The site to be bound on this Bacteroidia 3-hydroxyacyl-ACP dehydratase mixes nonpolar side chains with charged groups and exposed backbone. A binder has to cover the greasy patches while replacing the hydrogen bonds that polar atoms lose when water is displaced. The structures and binding effects described here all come from a prediction model, and none has been measured.

Target sequence: MLLNKLYTYEQVESELPSTLKFKVSINAGHEIFEGHFPGNPITPGVCQMEMVKEILSDHLSQDLFFNSISDMKFISMWEPKESELVFVDIAHKMTEDVYKINAKIYGESTVYFKLKGNANVSE

Starting minibinder: MPDEDITEEEFRRLIREPMSREENIRMAIRILRENPDSLRRIIAADYFLMRANAEDEEEAEELAREYLERFKRAQ

Structure prediction before any mutation:
């Protein structure tokens, strides 16, 4: 789990009733940053995708996995030392045992990542 | 018993497979599902996710070289 190693999170109040909002603290000292990139830590894109899945799974107390991703955009580089706190918005809807997910990772004035996808619950 | 991680030989083989954008994204998802705590799996999965967004073969080749080097250094 990246949770509690790369990042920690807490739920905060969302201004949108259909959207969960989380505040995320990134561990800029995590070993992944030694090689990504030496002297210039940048949060890997795959970690951002995994973070969305892990946070929602932990929040719902369900083991989720992405079965498809219909849209994925890396908008700005997330530099952990310049943005140690970010927000994650997750909108989700259950239809026929599949979660349709729409998520965004962003800072005060910068959007880092957007994702639309579908996740199943693991048995 | 130690869990087997993705090997350098396996990663090199996967890099050489021609894949669409969607196939690259599914590969990234699959690699992480097996062990999201593995530094080597994080590196390999991130390669496929970044390759899915690469605009041409020159960019994809540069990504492959950079990520393979990082993969080899990771334990």
């Amino acid at each position: 789990m990246l949770l509690n190693k790369l990042y920690t999170y807490e739920q905060v109040e969302s201004e949108l009733p259909s959207t969960l909002k989380f505040k995320v603290s990134i561990n800029a000292g995590h070993e992944i940053f030694e090689g990504h990139f030496p002297g210039n830590p940048i949060t890997p894109g795959v970690c951002q995708m995994e973070m969305v899945k892990e946070i929602l799974s932990d929040h719902l107390s369900q083991d989720l996995f992405f079965n498809s991703i219909s849209d994925m955009k890396f908008i700005s580089m997330w530099e952990p030392k310049e943005s140690e706190l970010v927000f994650v918005d997750i909108a989700h809807k259950m239809t026929e045992d599949v979660y349709k997910i729409n998520a965004k990772i962003y800072g005060e004035s910068t959007v880092y990542f957007k994702l639309k996808g579908n996740a199943n619950v693991s048995e | 018993m130690p869990d087997e991680d993705i090997t350098e030989e396996e990663f090199r083989r996967l890099i050489r497979e021609p894949m669409s954008r969607e196939e690259n994204i599914r590969m990234a998802i699959r690699i992480l599902r097996e062990n999201p705590d593995s530094l080597r799996r994080i590196i390999a999965a991130d390669y496929f996710l970044m390759r899915a967004n690469a605009e041409d073969e020159e960019e994809a080749e540069e990504l492959a070289r950079e990520y393979l080097e990082r993969f080899k250094r990771a334990q």

Binder helices 2 and 3 supply most of the initial contacts, aided by the loop between them and by helix 4. Each variant is compared with the parent sequence, the best design up to that point, which is retained unless a replacement is stated. Residues belong to the binder unless identified as the target's.

If the binder undergoes R21->P and A45->V, its complex with the target is predicted to form far less readily. In the parent, R21 hydrogen-bonds to the backbone of target M72, and A45 lies against target V46. The variant has no reliable docked arrangement. Proline cannot donate that bond and valine may crowd the helix 3 contact, so either could be responsible.

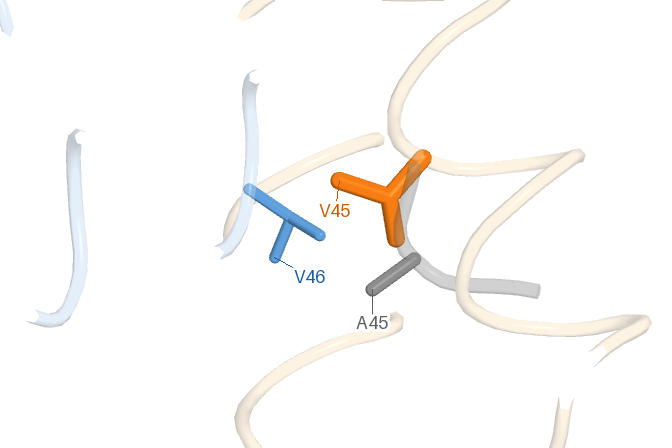
A45->V beside target V46, with the old side chain gray, the new one orange and target residues blue. The close-ups each come from a single predicted structure, whose polar contacts are dashed; the text follows the consensus of the predictions, so the two can differ.

With R33->T and P36->K, modelled binding drops. Loop residue K36 gains packing against target M1, L2 and E50 and a salt bridge to that glutamate, but it also approaches the like charge of target K53. T33 gives up the arginine's contact with target F65, and D37 loses its hydrogen bond to the target M1 backbone. These costs apparently outweigh the new ion pair.

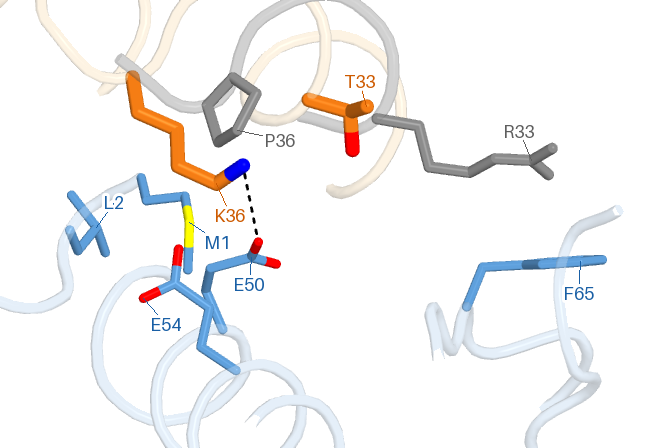
P36->K and R33->T with target M1, L2, E50, E54 and F65.

When the binder is modified through I25->E, L32->Q and R33->F, its predicted affinity falls sharply, and its position on the target becomes uncertain. Parent I25 covers target I69 and M72, L32 meets target V46 and E50, and R33 meets target F65. Polar groups at the first two positions plausibly suit these largely nonpolar contacts poorly.

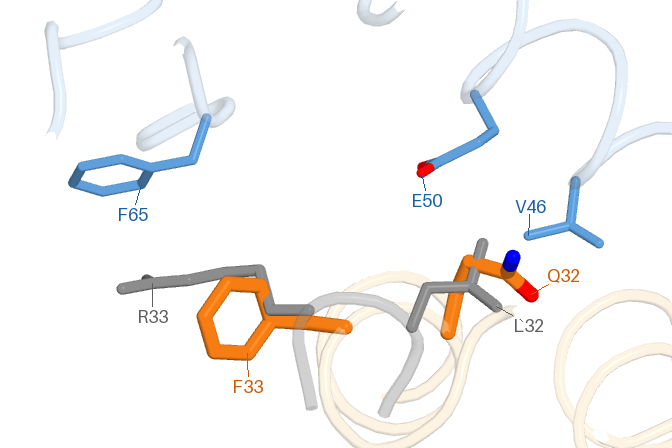
L32->Q and R33->F with target V46, E50 and F65.

In the A45->L, D46->N, R70->F variant, the computed interaction is greatly weakened, with no dependable pose. Parent D46 hydrogen-bonds to the backbone of target G45 and V46, where a carboxylate is well suited to accept from amide NH groups. Asparagine may do this less well. However, leucine also adds bulk beside target V46, and phenylalanine cannot reproduce the bond from R70 to the target G35 backbone.

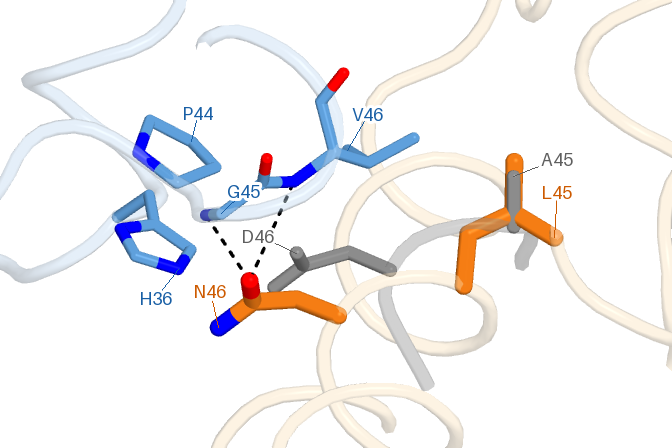
D46->N and A45->L with target H36, P44, G45 and V46.

Computationally, the binder carrying P36->L and L39->M binds unfavorably compared with the parent sequence. L36 rests on target E50, and M39 keeps the leucine's contacts with target E31 and I32, but I29 loses target M49. Removing the proline may loosen the loop that follows helix 2.

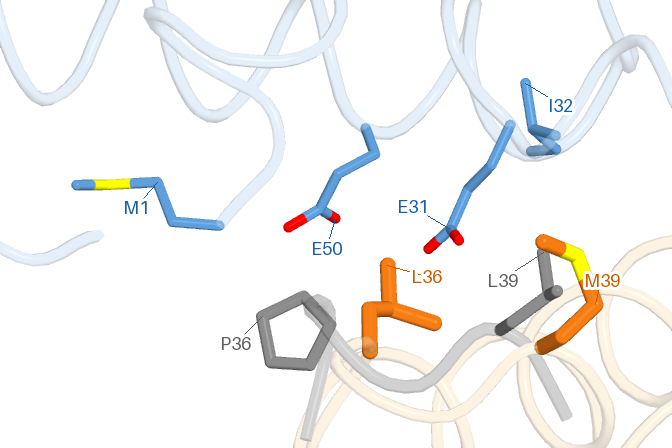
L39->M and P36->L with target M1, E31, I32 and E50.

The predicted outcome of N53->M and E66->Q for target engagement is an improvement. N53 only grazes target M72 and F74, whereas methionine settles against both, plausibly extending the nonpolar face of helix 3. Position 66 has no stable contact before or after, though removing its charge could contribute. This variant becomes the parent sequence.

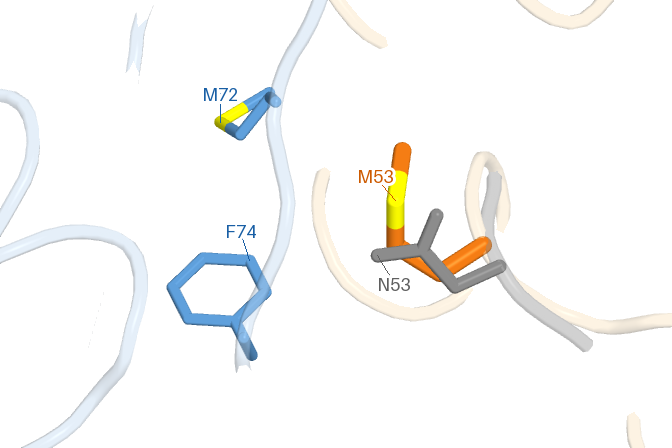
N53->M with target M72 and F74.

If the binder undergoes R21->K and E22->M, the complex is expected to form less readily. M22 reaches target I69, but K21 loses the arginine's now marginal contact with target M72, and L39 leaves target E31. Lysine may lack the reach needed here.

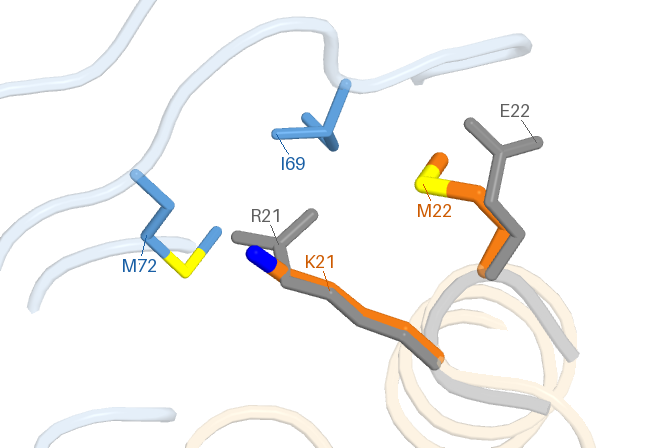
E22->M and R21->K with target I69 and M72.

With R26->Q and M27->L, binding holds steady in the model. Glutamine hydrogen-bonds to the backbone of target N67, which R26 only brushes in this parent, while position 27 stays clear of the target. The added bond brings no evident net gain, and the parent sequence stands.

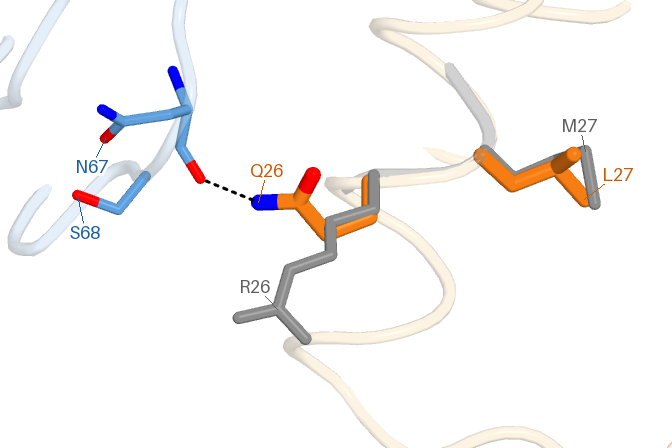
R26->Q and M27->L with target N67 and S68.

On modification through I25->F and A45->E, predicted affinity falls steeply, leaving no credible pose. Phenylalanine may be too bulky where I25 fits against target I69 and M72, and glutamate would put a charge beside nonpolar target V46.

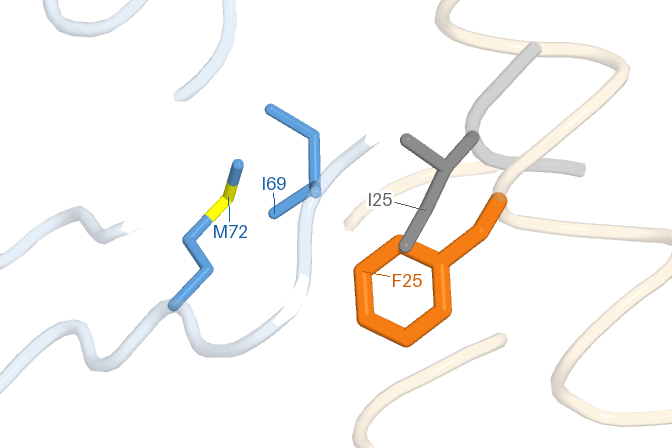
I25->F with target I69 and M72.

In the D46->P, M50->V variant, the modelled interaction is much weaker, and the binder docks differently. P46 touches target V46 and M49 but lacks the aspartate's bonds to the target G45 and V46 backbone. V50 leaves target F74 and only skims target M1, E50 and E54. Proline probably both removes a polar anchor and distorts helix 3.

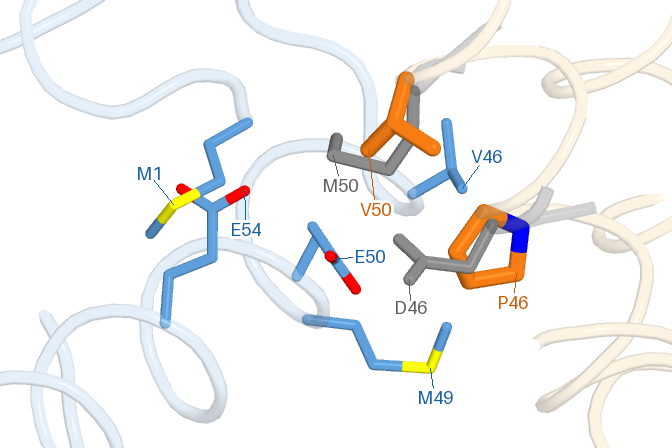
D46->P and M50->V with target M1, V46, M49, E50 and E54, the old binder laid onto the new pose.

The binder carrying I43->L and L49->V is computed to bind less favorably than the parent sequence. L49 spans target G45, V46, M49, M72 and F74, and the shorter valine loses the glycine and M49, suggesting an underfilled patch. L43 trades a faint contact with target I32 for packing on target H36, while R70 shifts from that histidine to target F37.

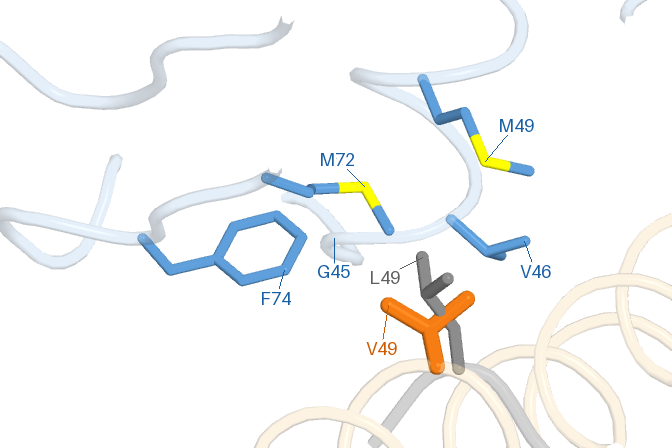
L49->V with target G45, V46, M49, M72 and F74.

The outcome of R21->G, I29->F and I42->N is a large predicted loss, with no well-defined complex. Glycine removes a side chain near target M72, phenylalanine enlarges the one fitted against target M49 and F66, and asparagine puts a polar group where I42 covers target I32. Their individual effects cannot be separated.

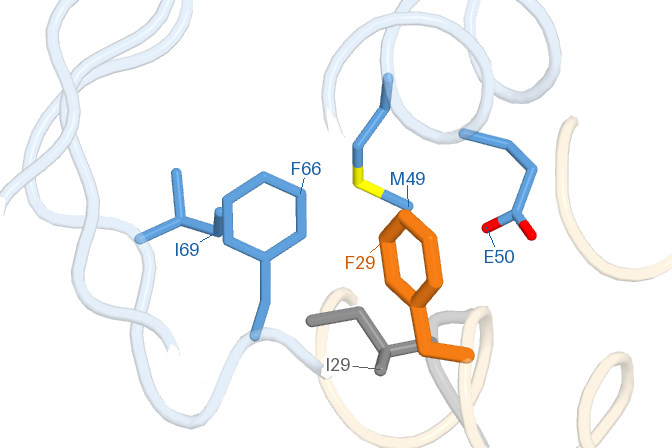
I29->F with target M49, E50, F66 and I69, the variant laid onto the earlier design's pose.

If the binder undergoes R26->Q, E34->P and A60->K, the complex is predicted to form more readily. Q26 again bonds to the target N67 backbone, and P36 now rests on target E50, although I25 loses target M72 and L49 loses target M49. Neither position 34 nor 60 contacts the target. Because R26->Q gives no gain alongside M27->L, an indirect effect such as loop stiffening by P34 may be involved. All three mutations enter the parent sequence.

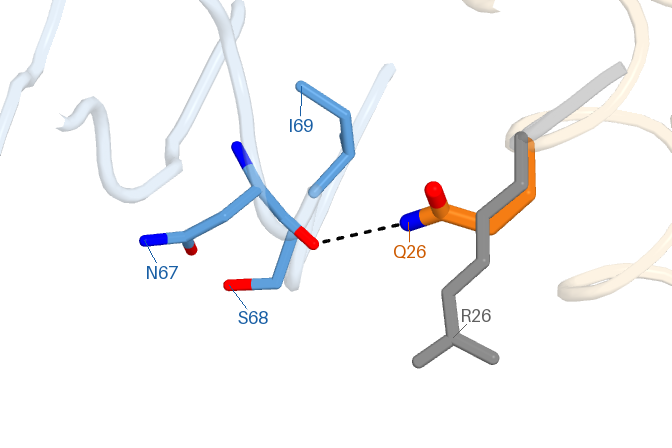
R26->Q with target N67, S68 and I69.

With D37->N, L39->I and M50->V, modelled binding is about unchanged. N37 keeps the bond to the target M1 backbone but forfeits the salt bridge to target K5, and I39 still covers target E31 and I32. V50 loses target F74, while I25 regains target M72 and I42 reaches target C47. Tolerance of valine here points to D46->P as the main cause of that earlier variant's decline.

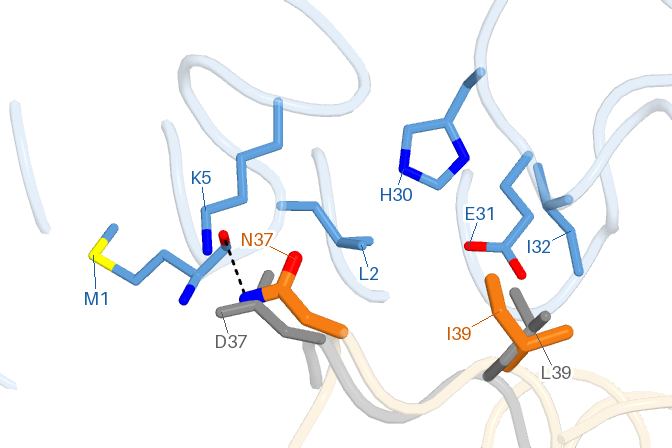
D37->N and L39->I with target M1, L2, K5, H30, E31 and I32.

When the binder is modified through I42->L and M53->A, its expected affinity holds steady. L42 keeps target I32 and adds target L2. A53 gives up the methionine's by now slight contacts with target M72 and F74, and L49 exchanges target G45 and F74 for target M49. The gains and losses may cancel.

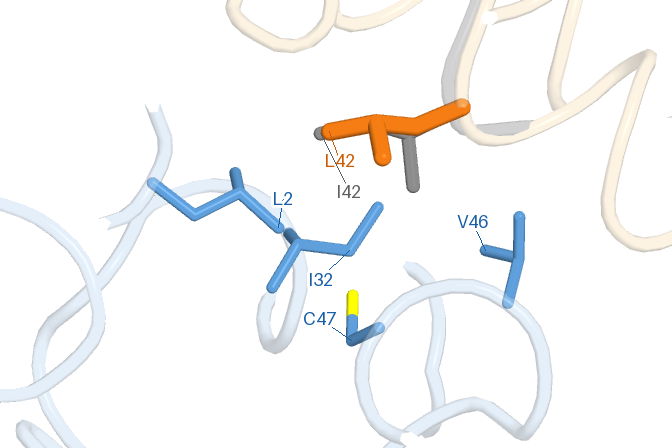
I42->L with target L2, I32, V46 and C47.

In the L32->I, R70->I variant, the predicted interaction is strengthened. Position 32 shifts from target E50 to target V46, a better match for a hydrocarbon side chain. I70 keeps the arginine's contact with target F37 and adds target G35. I42 also gains target P44, and I43 packs against target I32 and H36. Closer nonpolar packing is a likely explanation, and both mutations join the parent sequence.

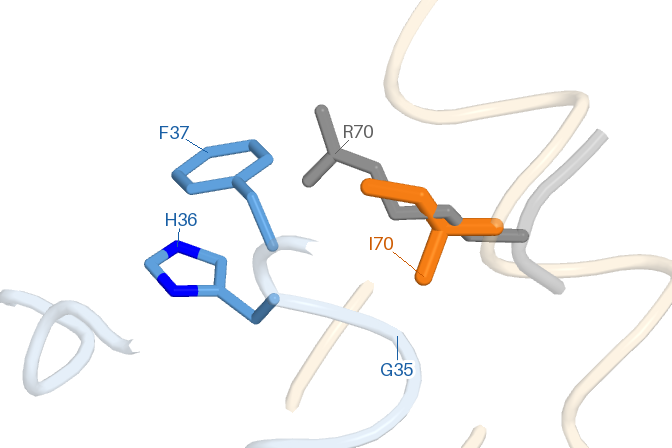
R70->I with target G35, H36 and F37.

Computationally, the binder carrying L49->A, I70->R and A74->V binds less well than the parent sequence. A49 retains target F74 but loses target G45, V46 and M72, again suggesting unfilled space. R70 keeps target F37 and exchanges target G35 for target P38, while the previously detached position 74 just reaches that glycine. Y67 also loses its hydrogen bond and packing with target H36.

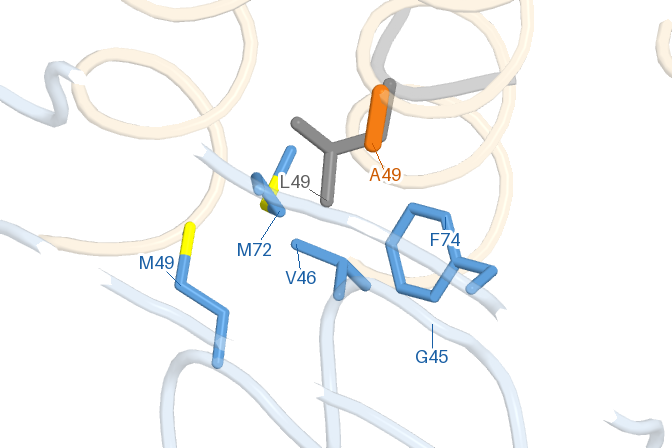
L49->A with target G45, V46, M49, M72 and F74.

The best design carries R26->Q, L32->I, E34->P, N53->M, A60->K, E66->Q and R70->I. It has a confidently modelled interface and is predicted to bind far better than the starting minibinder.

Final sequence: MPDEDITEEEFRRLIREPMSREENIQMAIRIIRPNPDSLRRIIAADYFLMRAMAEDEEEKEELARQYLEIFKRAQ

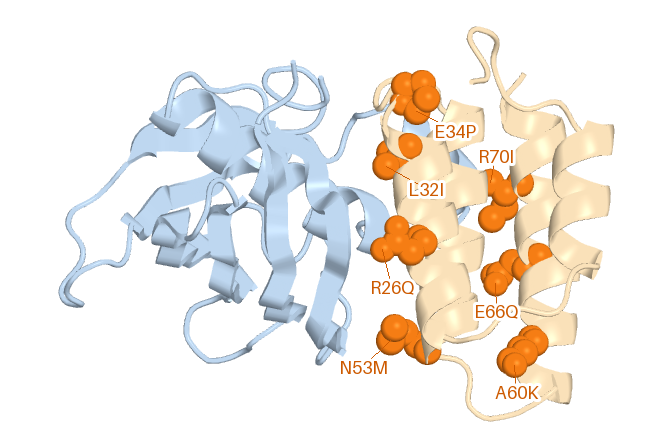
The final complex, with the target pale blue, the binder pale orange and side chains that differ from the start as orange spheres.

The predictions favor a snug aliphatic face anchored by hydrogen bonds to the target backbone, although the mutations come in groups and each position's role is inferred. Helix 3 appears to need aspartate at 46 for the target G45 and V46 backbone, small alanine at 45, and leucine at 49 to span target V46, M72 and F74. Isoleucine suits positions 25, 29 and 32 against target I69, M49 and V46, respectively, and position 70 against target G35 and F37. Either leucine or isoleucine serves at 39 and 42, over target I32.

Around this core, the favored design keeps R21 and Q26 on the target backbone, R33 on target F65, Y67 on target H36, and proline at 36. The methionines at 50 and 53 and the D37 salt bridge seem more negotiable. The predictions argue against enlarging position 45, shortening 49, replacing D46, putting aromatic rings at 25 or 29, or introducing polar groups at 25, 32 or 42.